Engineer: The target is the IIA subunit of a sugar-transporting phosphotransferase system from Bacillota, possibly just one domain of it.

Target sequence: MTDRSKMSLEEISFQIILYAGNARSFSMEGIALAREKKFEEARKKIEDAESAFVEAHHFQTELLQTEANGEPITPSVLLVHAQDHLMTSMTVKELAAEIIFLHESK

Our starting minibinder has 73 residues: SESPEERALRKKILRQMLELNNYLLRELNAEAAELAATSDGGDPDDIAEGARIERRKREVEEAIRLIKRLLKQ

Computed backbone of the complex, before any changes:
């Protein structure tokens, strides 16, 4: 038997934005480090970005589970914004990894 | 109740989530294949990594299943 408070849609959306933002920041730090030829540190930042992205995705899955178990969640500007952050953070992370690879291959 | 406009927006958001999760699954499958091709099978770090990849794949597959169910509503 489990008795745990459920996060609201707004709270989940803020967590997605937070972790997706962290993933984007770590990705950009990785690029900056690669420009300085600090490739091991750059790869560590991409690992940090991946971890932050995974956390953001876990919150998206929580959102999906909440809606599947109850009334459909009414879309909001905040939810759309959170989804945009998640999608863009994934793209930035992937491109940052490629940019780091290109710098190291020189 | 949900207006037609709200329903359309919700469906659009769900389709974007599906696109993301399909991409993630493809990337995890590629990661698993690369690990299998480079692992000697006994290294504890490789075993742990394989377990991590498989756990992530199941999470993404569950998300895909939920999204597809919600899109039918």
């Amino acid at each position: 038997m489990t008795d745990r408070s459920k996060m609201s849609l707004e709270e989940i959306s803020f967590q997605i934005i937070l972790y997706a933002g962290n993933a984007r920041s770590f990705s950009m730090e990785g690029i900056a480090l690669a420009r300085e030829k600090k490739f091991e540190e750059a790869r560590k930042k991409i690992e940090d970005a991946e971890s932050a992205f995974v956390e953001a995705h876990h919150f998206q899955t929580e959102l999906l589970q909440t809606e599947a178990n109850g009334e459909p969640i009414t879309p909001s500007v905040l939810l759309v914004h959170a989804q945009d952050h998640l999608m863009t953070s994934m793209t930035v992370k992937e491109l940052a990894a490629e940019i780091i690879f290109l710098h190291e291959s020189k | 109740s949900e207006s037609p406009e709200e329903r359309a927006l919700r469906k659009k958001i769900l389709r974007q989530m599906l696109e993301l999760n399909n991409y993630l699954l493809r990337e995890l499958n590629a990661e698993a294949a690369e690990l299998a091709a480079t692992s000697d099978g006994g290294d504890p770090d490789d075993i742990a990594e394989g377990a991590r990849i498989e756990r992530r794949k199941r999470e993404v597959e569950e998300a895909i299943r939920l999204i597809k169910r919600l899109l039918k509503q």

What is the site like?

Analyst: It is mostly helical. The target offers nonpolar side chains such as Phe53, Leu64, Leu86, Met87 and Met90, interspersed with polar ones such as His57, Gln60 and Thr61, plus Pro75 in a loop. Two binder helices lie against it. Every structure here is computed, and every verdict on binding comes from a prediction about the interface, with nothing measured. Each mutant is built on and compared with the incumbent, the best design so far.

Engineer: What happens with R56E and L70F, both in the binder's second helix?

Analyst: Predicted binding is about the same, so the start remains the incumbent. Arg56 rests on the target's Val54 and hydrogen-bonds to its His57, whereas glutamate only grazes Val54. Phe70 covers the same target residues as leucine: Leu64, Glu67 and Ala68. A loss and a gain could be cancelling.

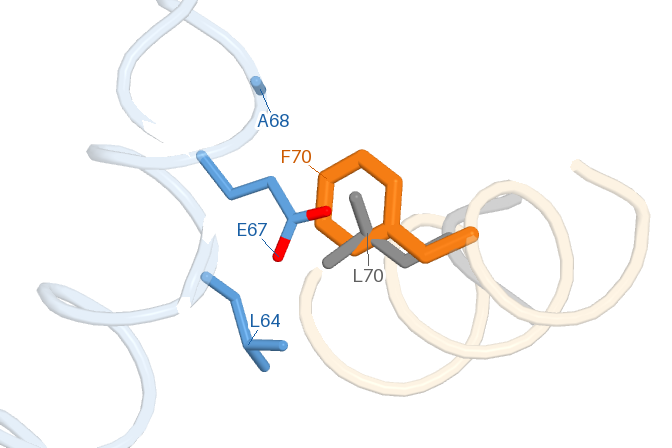
L70F is shown by the target's Leu64, Glu67 and Ala68, with the old side chain gray, the new one orange and target residues blue. Throughout, dashed lines are the polar contacts of just the one model drawn; some don't hold up in repeat predictions, and the text doesn't count them.

Engineer: And A63M, in the same helix?

Analyst: It is expected to hurt. Methionine presses on the target's Thr61 and Leu64, which alanine hardly reaches, but the binder's Glu59, Leu66 and Leu70 each lose a contact. The longer side chain may shift the helix.

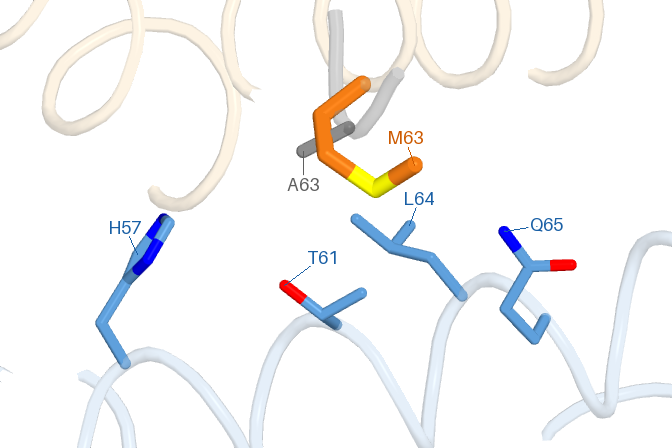
A63M appears with the target's His57, Thr61, Leu64 and Gln65.

Engineer: What about R56T alone?

Analyst: Predicted binding is far weaker, and the complex has no reliable model. Losing arginine's hold on the target's Val54 and His57 is an incomplete explanation, since the glutamate mutant gives up most of that too. Threonine's branched side chain suits helices poorly, which may contribute.

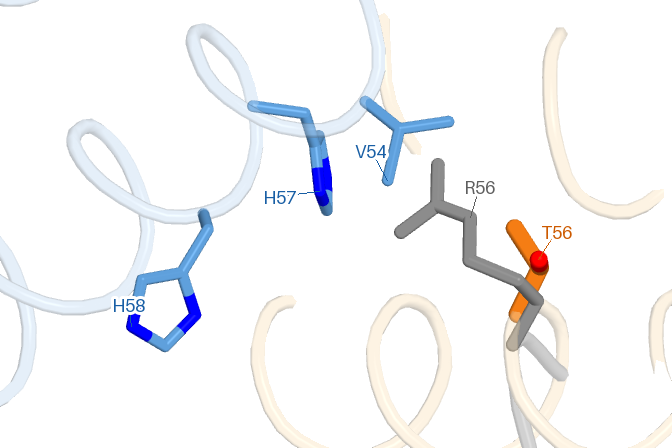
R56T is drawn beside the target's Val54, His57 and His58.

Engineer: How does L20W with V60H do?

Analyst: This mutant is predicted to bind far more weakly, again with no trustworthy placement. Leu20, in the first helix, normally nestles against the target's Leu86, Met87 and Met90, while Val60 in the second just brushes His57. Tryptophan may be too bulky or histidine too polar, and the pair cannot tell us which.

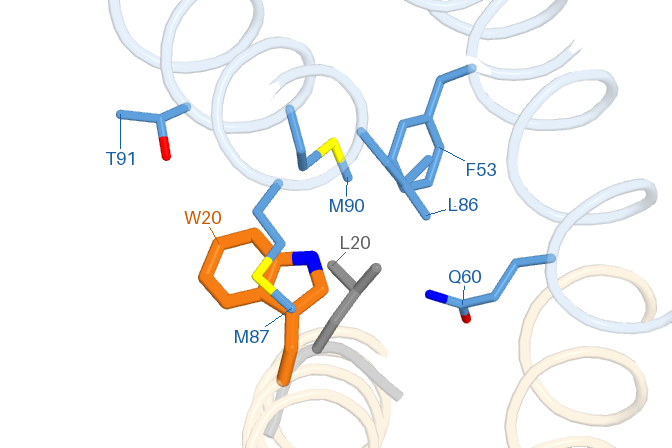
L20W is shown among the target's Phe53, Gln60, Leu86, Met87, Met90 and Thr91.

Engineer: Take I13V and E59M, one in each helix.

Analyst: Together they are expected to hurt. The shorter valine loses Ile13's packing on the target's Pro75 and Leu79, and only skims Val80 and Gln83. Met59 lies against the target's His57 and His58, but cannot keep glutamate's hydrogen bond to His58. Either loss could matter.

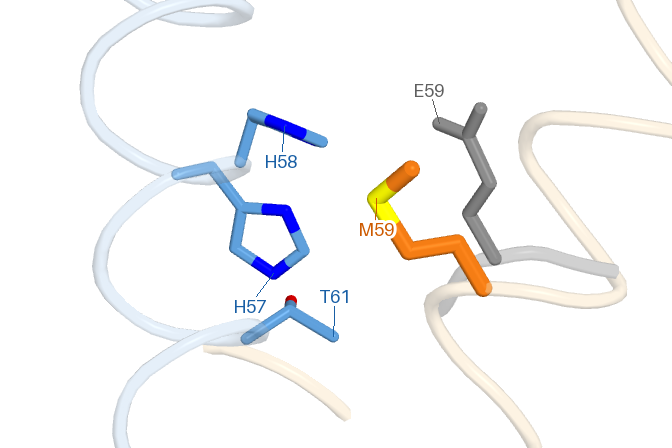
E59M appears near the target's His57, His58 and Thr61.

Engineer: What about E59D with A63L?

Analyst: Predicted binding hardly moves. The shorter Asp59 lets go of the target's His58, while Leu63 settles against its Thr61 and Leu64. The binder's Gln16 also gains a hydrogen bond to the target's Asp84, perhaps compensating. So a larger residue at 63 is not always costly.

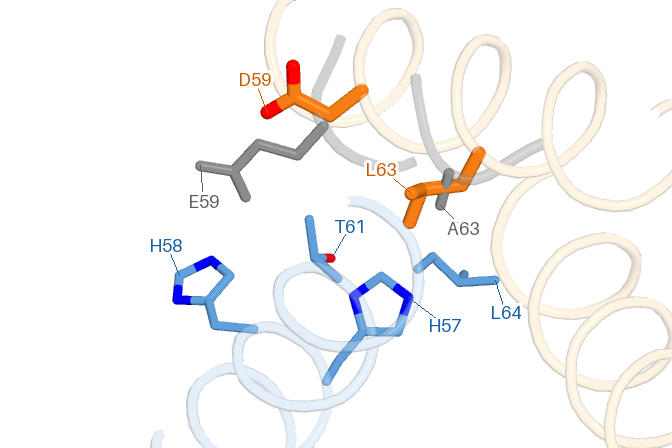
A63L and E59D are shown with the target's His57, His58, Thr61 and Leu64.

Engineer: And A63S with L70F?

Analyst: Predicted binding is stronger, and this becomes the incumbent. Serine stays small but adds a hydroxyl that hydrogen-bonds to the target's Thr61, as the binder's Glu59 now does too. Phe70 spreads a broader side chain over the target's Leu64, Glu67 and Ala68. Both are plausible contributors, but neither appears alone.

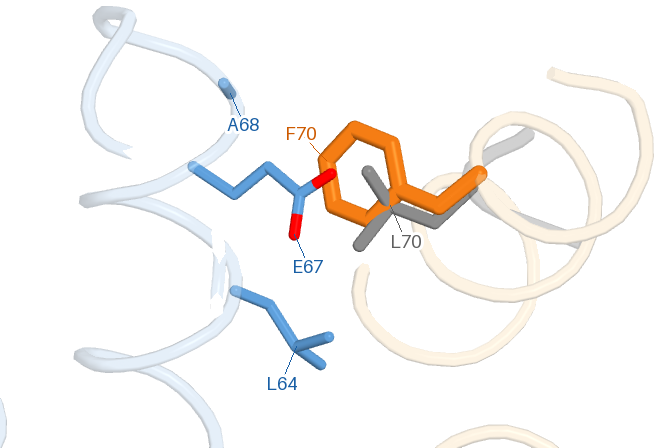
L70F is drawn against the target's Leu64, Glu67 and Ala68.

Engineer: What does K12R do in the first helix?

Analyst: It leaves predicted binding essentially unchanged and is not kept. The charge stays positive, and neither side chain makes a lasting contact with the target in this design.

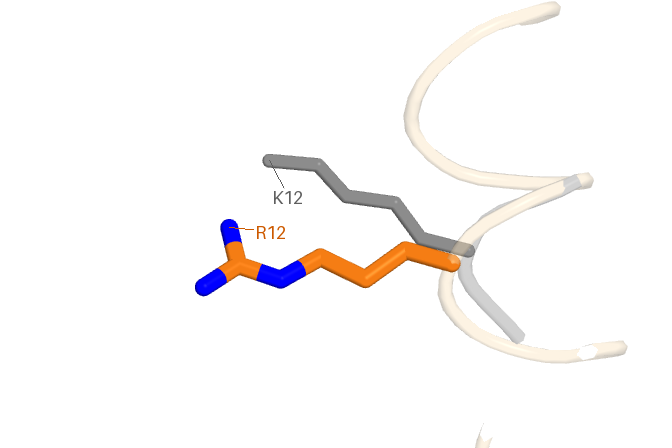
K12R is shown with no target residue near enough to draw.

Engineer: How about L20A and L24E, a turn apart in that helix?

Analyst: The pair is expected to hurt badly. Alanine barely reaches the target's Met87 and Met90, and leaves Leu86 altogether. Glu24 hydrogen-bonds to the target's His57, but gives up leucine's packing on it and Phe53. One polar bond probably cannot repay so much lost nonpolar contact.

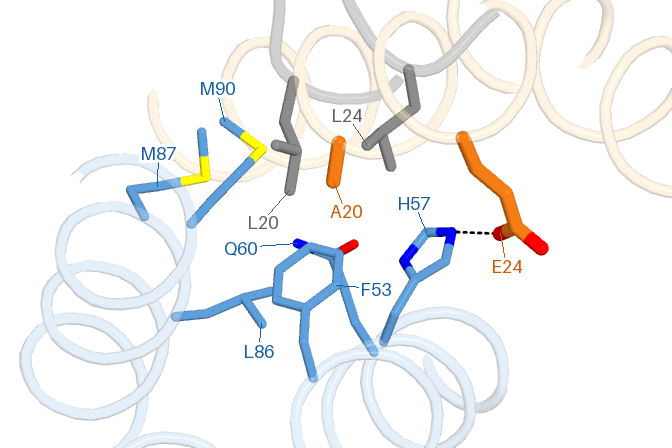
L20A and L24E appear with the target's Phe53, His57, Gln60, Leu86, Met87 and Met90.

Engineer: And M17A on its own?

Analyst: It is predicted to bind far more weakly. Met17 lies along the target's Gln60, while alanine scarcely touches Gln60 or Gln83. This single mutation shows that the side chain matters, probably because it fills space in the middle of the interface.

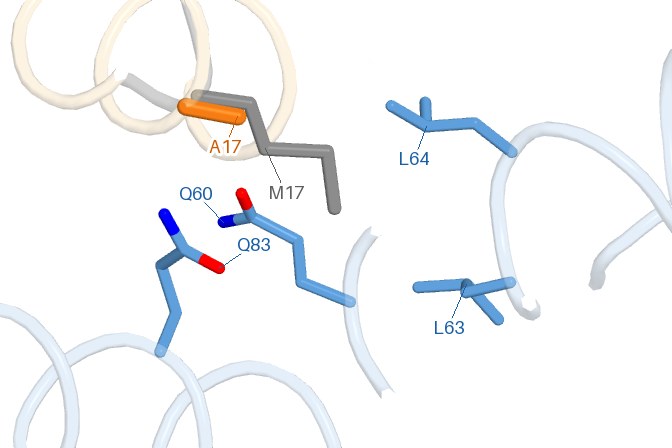
M17A is drawn with the target's Gln60, Leu63, Leu64 and Gln83.

Engineer: What comes of L20F?

Analyst: It is expected to help, and the incumbent now includes it. Leucine contacts the target's Leu86, Met87 and Met90, whereas phenylalanine keeps Leu86 and reaches Phe53 and His57. Those rings plausibly suit an aromatic partner. The binder's Lys12 and Gln16 also gain a salt bridge and a hydrogen bond, respectively, to the target's Asp84, although Glu59 loses its hydrogen bonds.

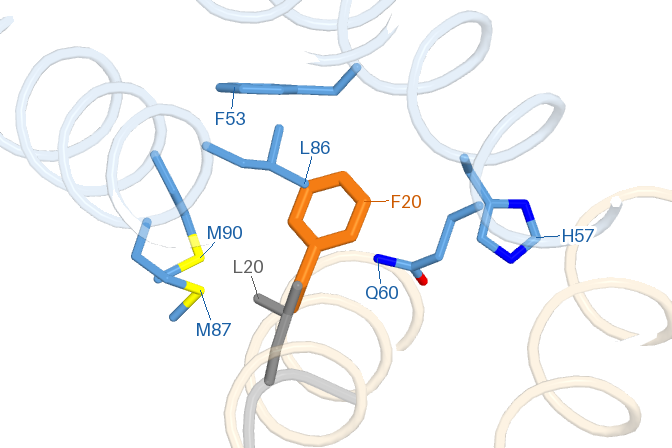
L20F is shown amid the target's Phe53, His57, Gln60, Leu86, Met87 and Met90.

Engineer: Suppose K12R comes with E61H, in the second helix.

Analyst: That mutant is predicted to bind more tightly, and both mutations carry forward. Arg12 keeps lysine's salt bridge to the target's Asp84, and the binder's Met17 picks up the target's Ile73. Position 61 has no persistent contact before or after. Arginine might pair better with aspartate now that it is within reach, but the contacts do not establish which mutation helps.

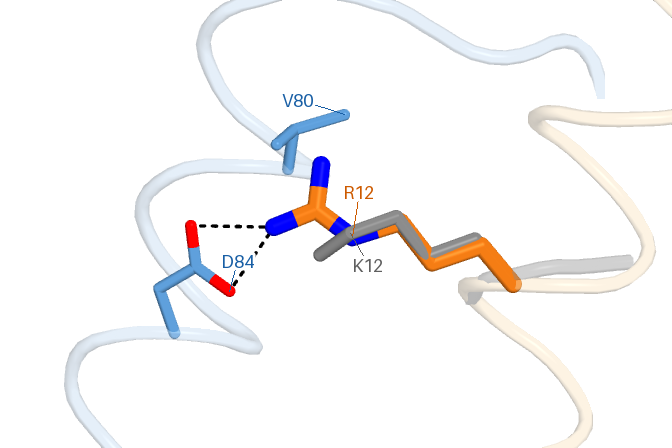
K12R appears next to the target's Val80 and Asp84.

Engineer: What about E27R in the first helix, with S39G in the loop?

Analyst: Predicted binding is about level, so neither is kept. Glu27 forms a salt bridge with the target's Lys93 but sits near its negative Glu50. Arginine bridges to Glu50 and sits near Lys93, apparently exchanging one attraction and repulsion for another. Position 39 stays clear of the target.

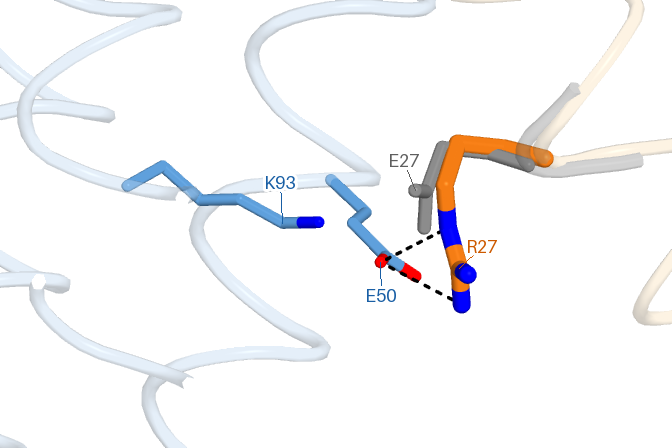
E27R is drawn with the target's Glu50 and Lys93.

Engineer: And A30I with E31K, further along the first helix?

Analyst: There is no clear predicted change, and the incumbent stands. Position 30 stays free of the target. Lys31 adds a salt bridge to the target's Glu50, but the binder's Tyr23 and Glu27 lose contacts with that residue, which may offset it.

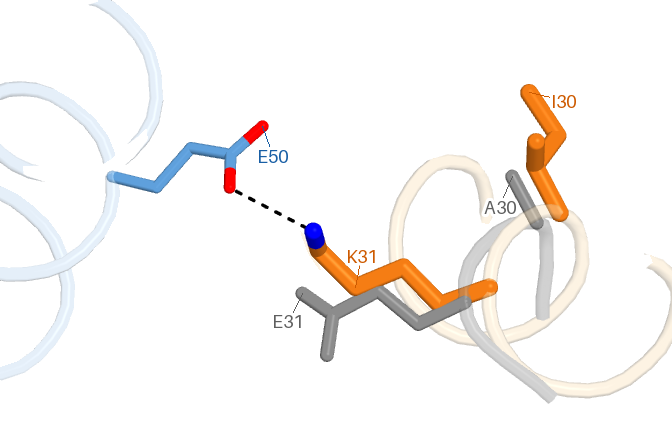
E31K and A30I are shown near the target's Glu50.

Engineer: What about E34V and K68R, one in each helix?

Analyst: They are expected neither to help nor to hurt, and are dropped. Neither position engages the target steadily, with the old side chain or the new.

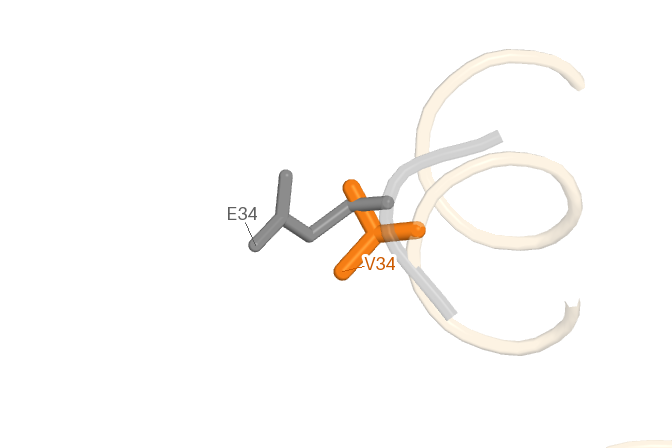
E34V is shown without target residues, as none lies close enough.

Engineer: And E31K paired with K68R?

Analyst: Predicted binding again stays much the same, as does the incumbent. Lys31 bridges to the target's Glu50 while the binder's Tyr23 and Glu27 lose their contacts there, and Arg68 finds no partner.

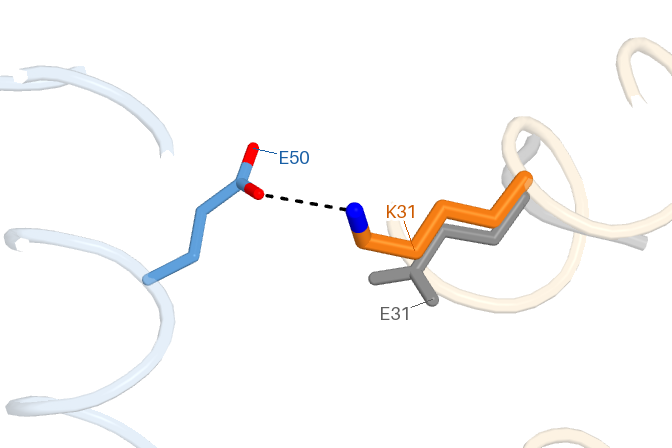
E31K appears beside the target's Glu50.

Engineer: What does S39G do by itself?

Analyst: It makes little predicted difference and is not adopted. Glycine should loosen the loop, but like serine it has no stable contact with the target.

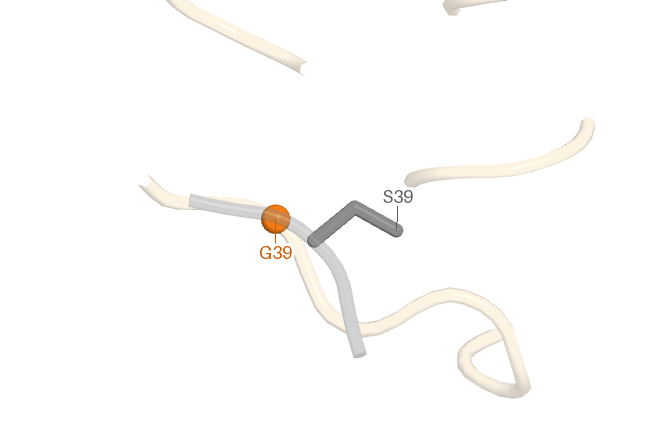
S39G is drawn with no target residue close enough to include.

Engineer: Which design comes out best?

Analyst: The one carrying K12R, L20F, E61H, A63S and L70F. It is predicted to bind far more tightly than the start, with a confidently modelled interface.

Its sequence is: SESPEERALRKRILRQMLEFNNYLLRELNAEAAELAATSDGGDPDDIAEGARIERRKREVHESIRLIKRFLKQ

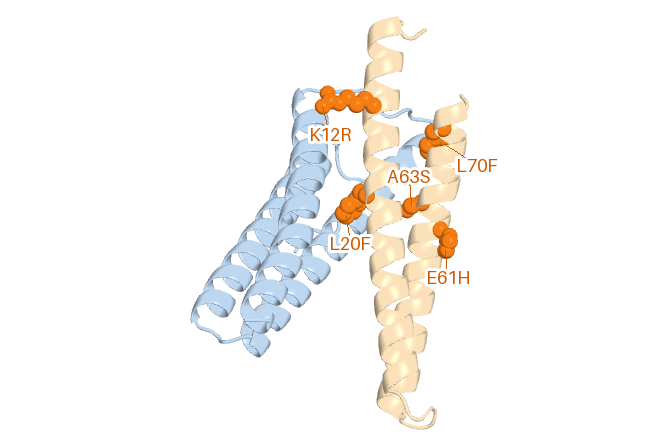
The whole final complex shows the target in pale blue, the binder in pale orange and side chains that differ from the start as orange spheres.

Engineer: So what does this target want from a binder?

Analyst: The predictions favor a well-filled nonpolar face on the first helix: phenylalanine at 20 against the target's Phe53, His57 and Leu86, and a long side chain like methionine at 17. Ile13 and Leu24 also look worth keeping, though each changes only as part of a pair. Polar contacts surround that face, with the binder's Arg12 and Gln16 meeting the target's Asp84, and Asn21 bonding to its His57 and Gln60.

On the second helix, the favored combination is a small hydrogen-bonding serine at 63, facing the target's Thr61, and phenylalanine at 70, which joins the binder's Leu66 and Ile67 over the target's Leu64.

The predictions argue against alanine at 17, threonine at 56 and methionine at 63, and against the pairs L20A with L24E, L20W with V60H, and I13V with E59M. New salt bridges to the target's Glu50 bring no clear predicted gain, and most mutations away from the interface change little.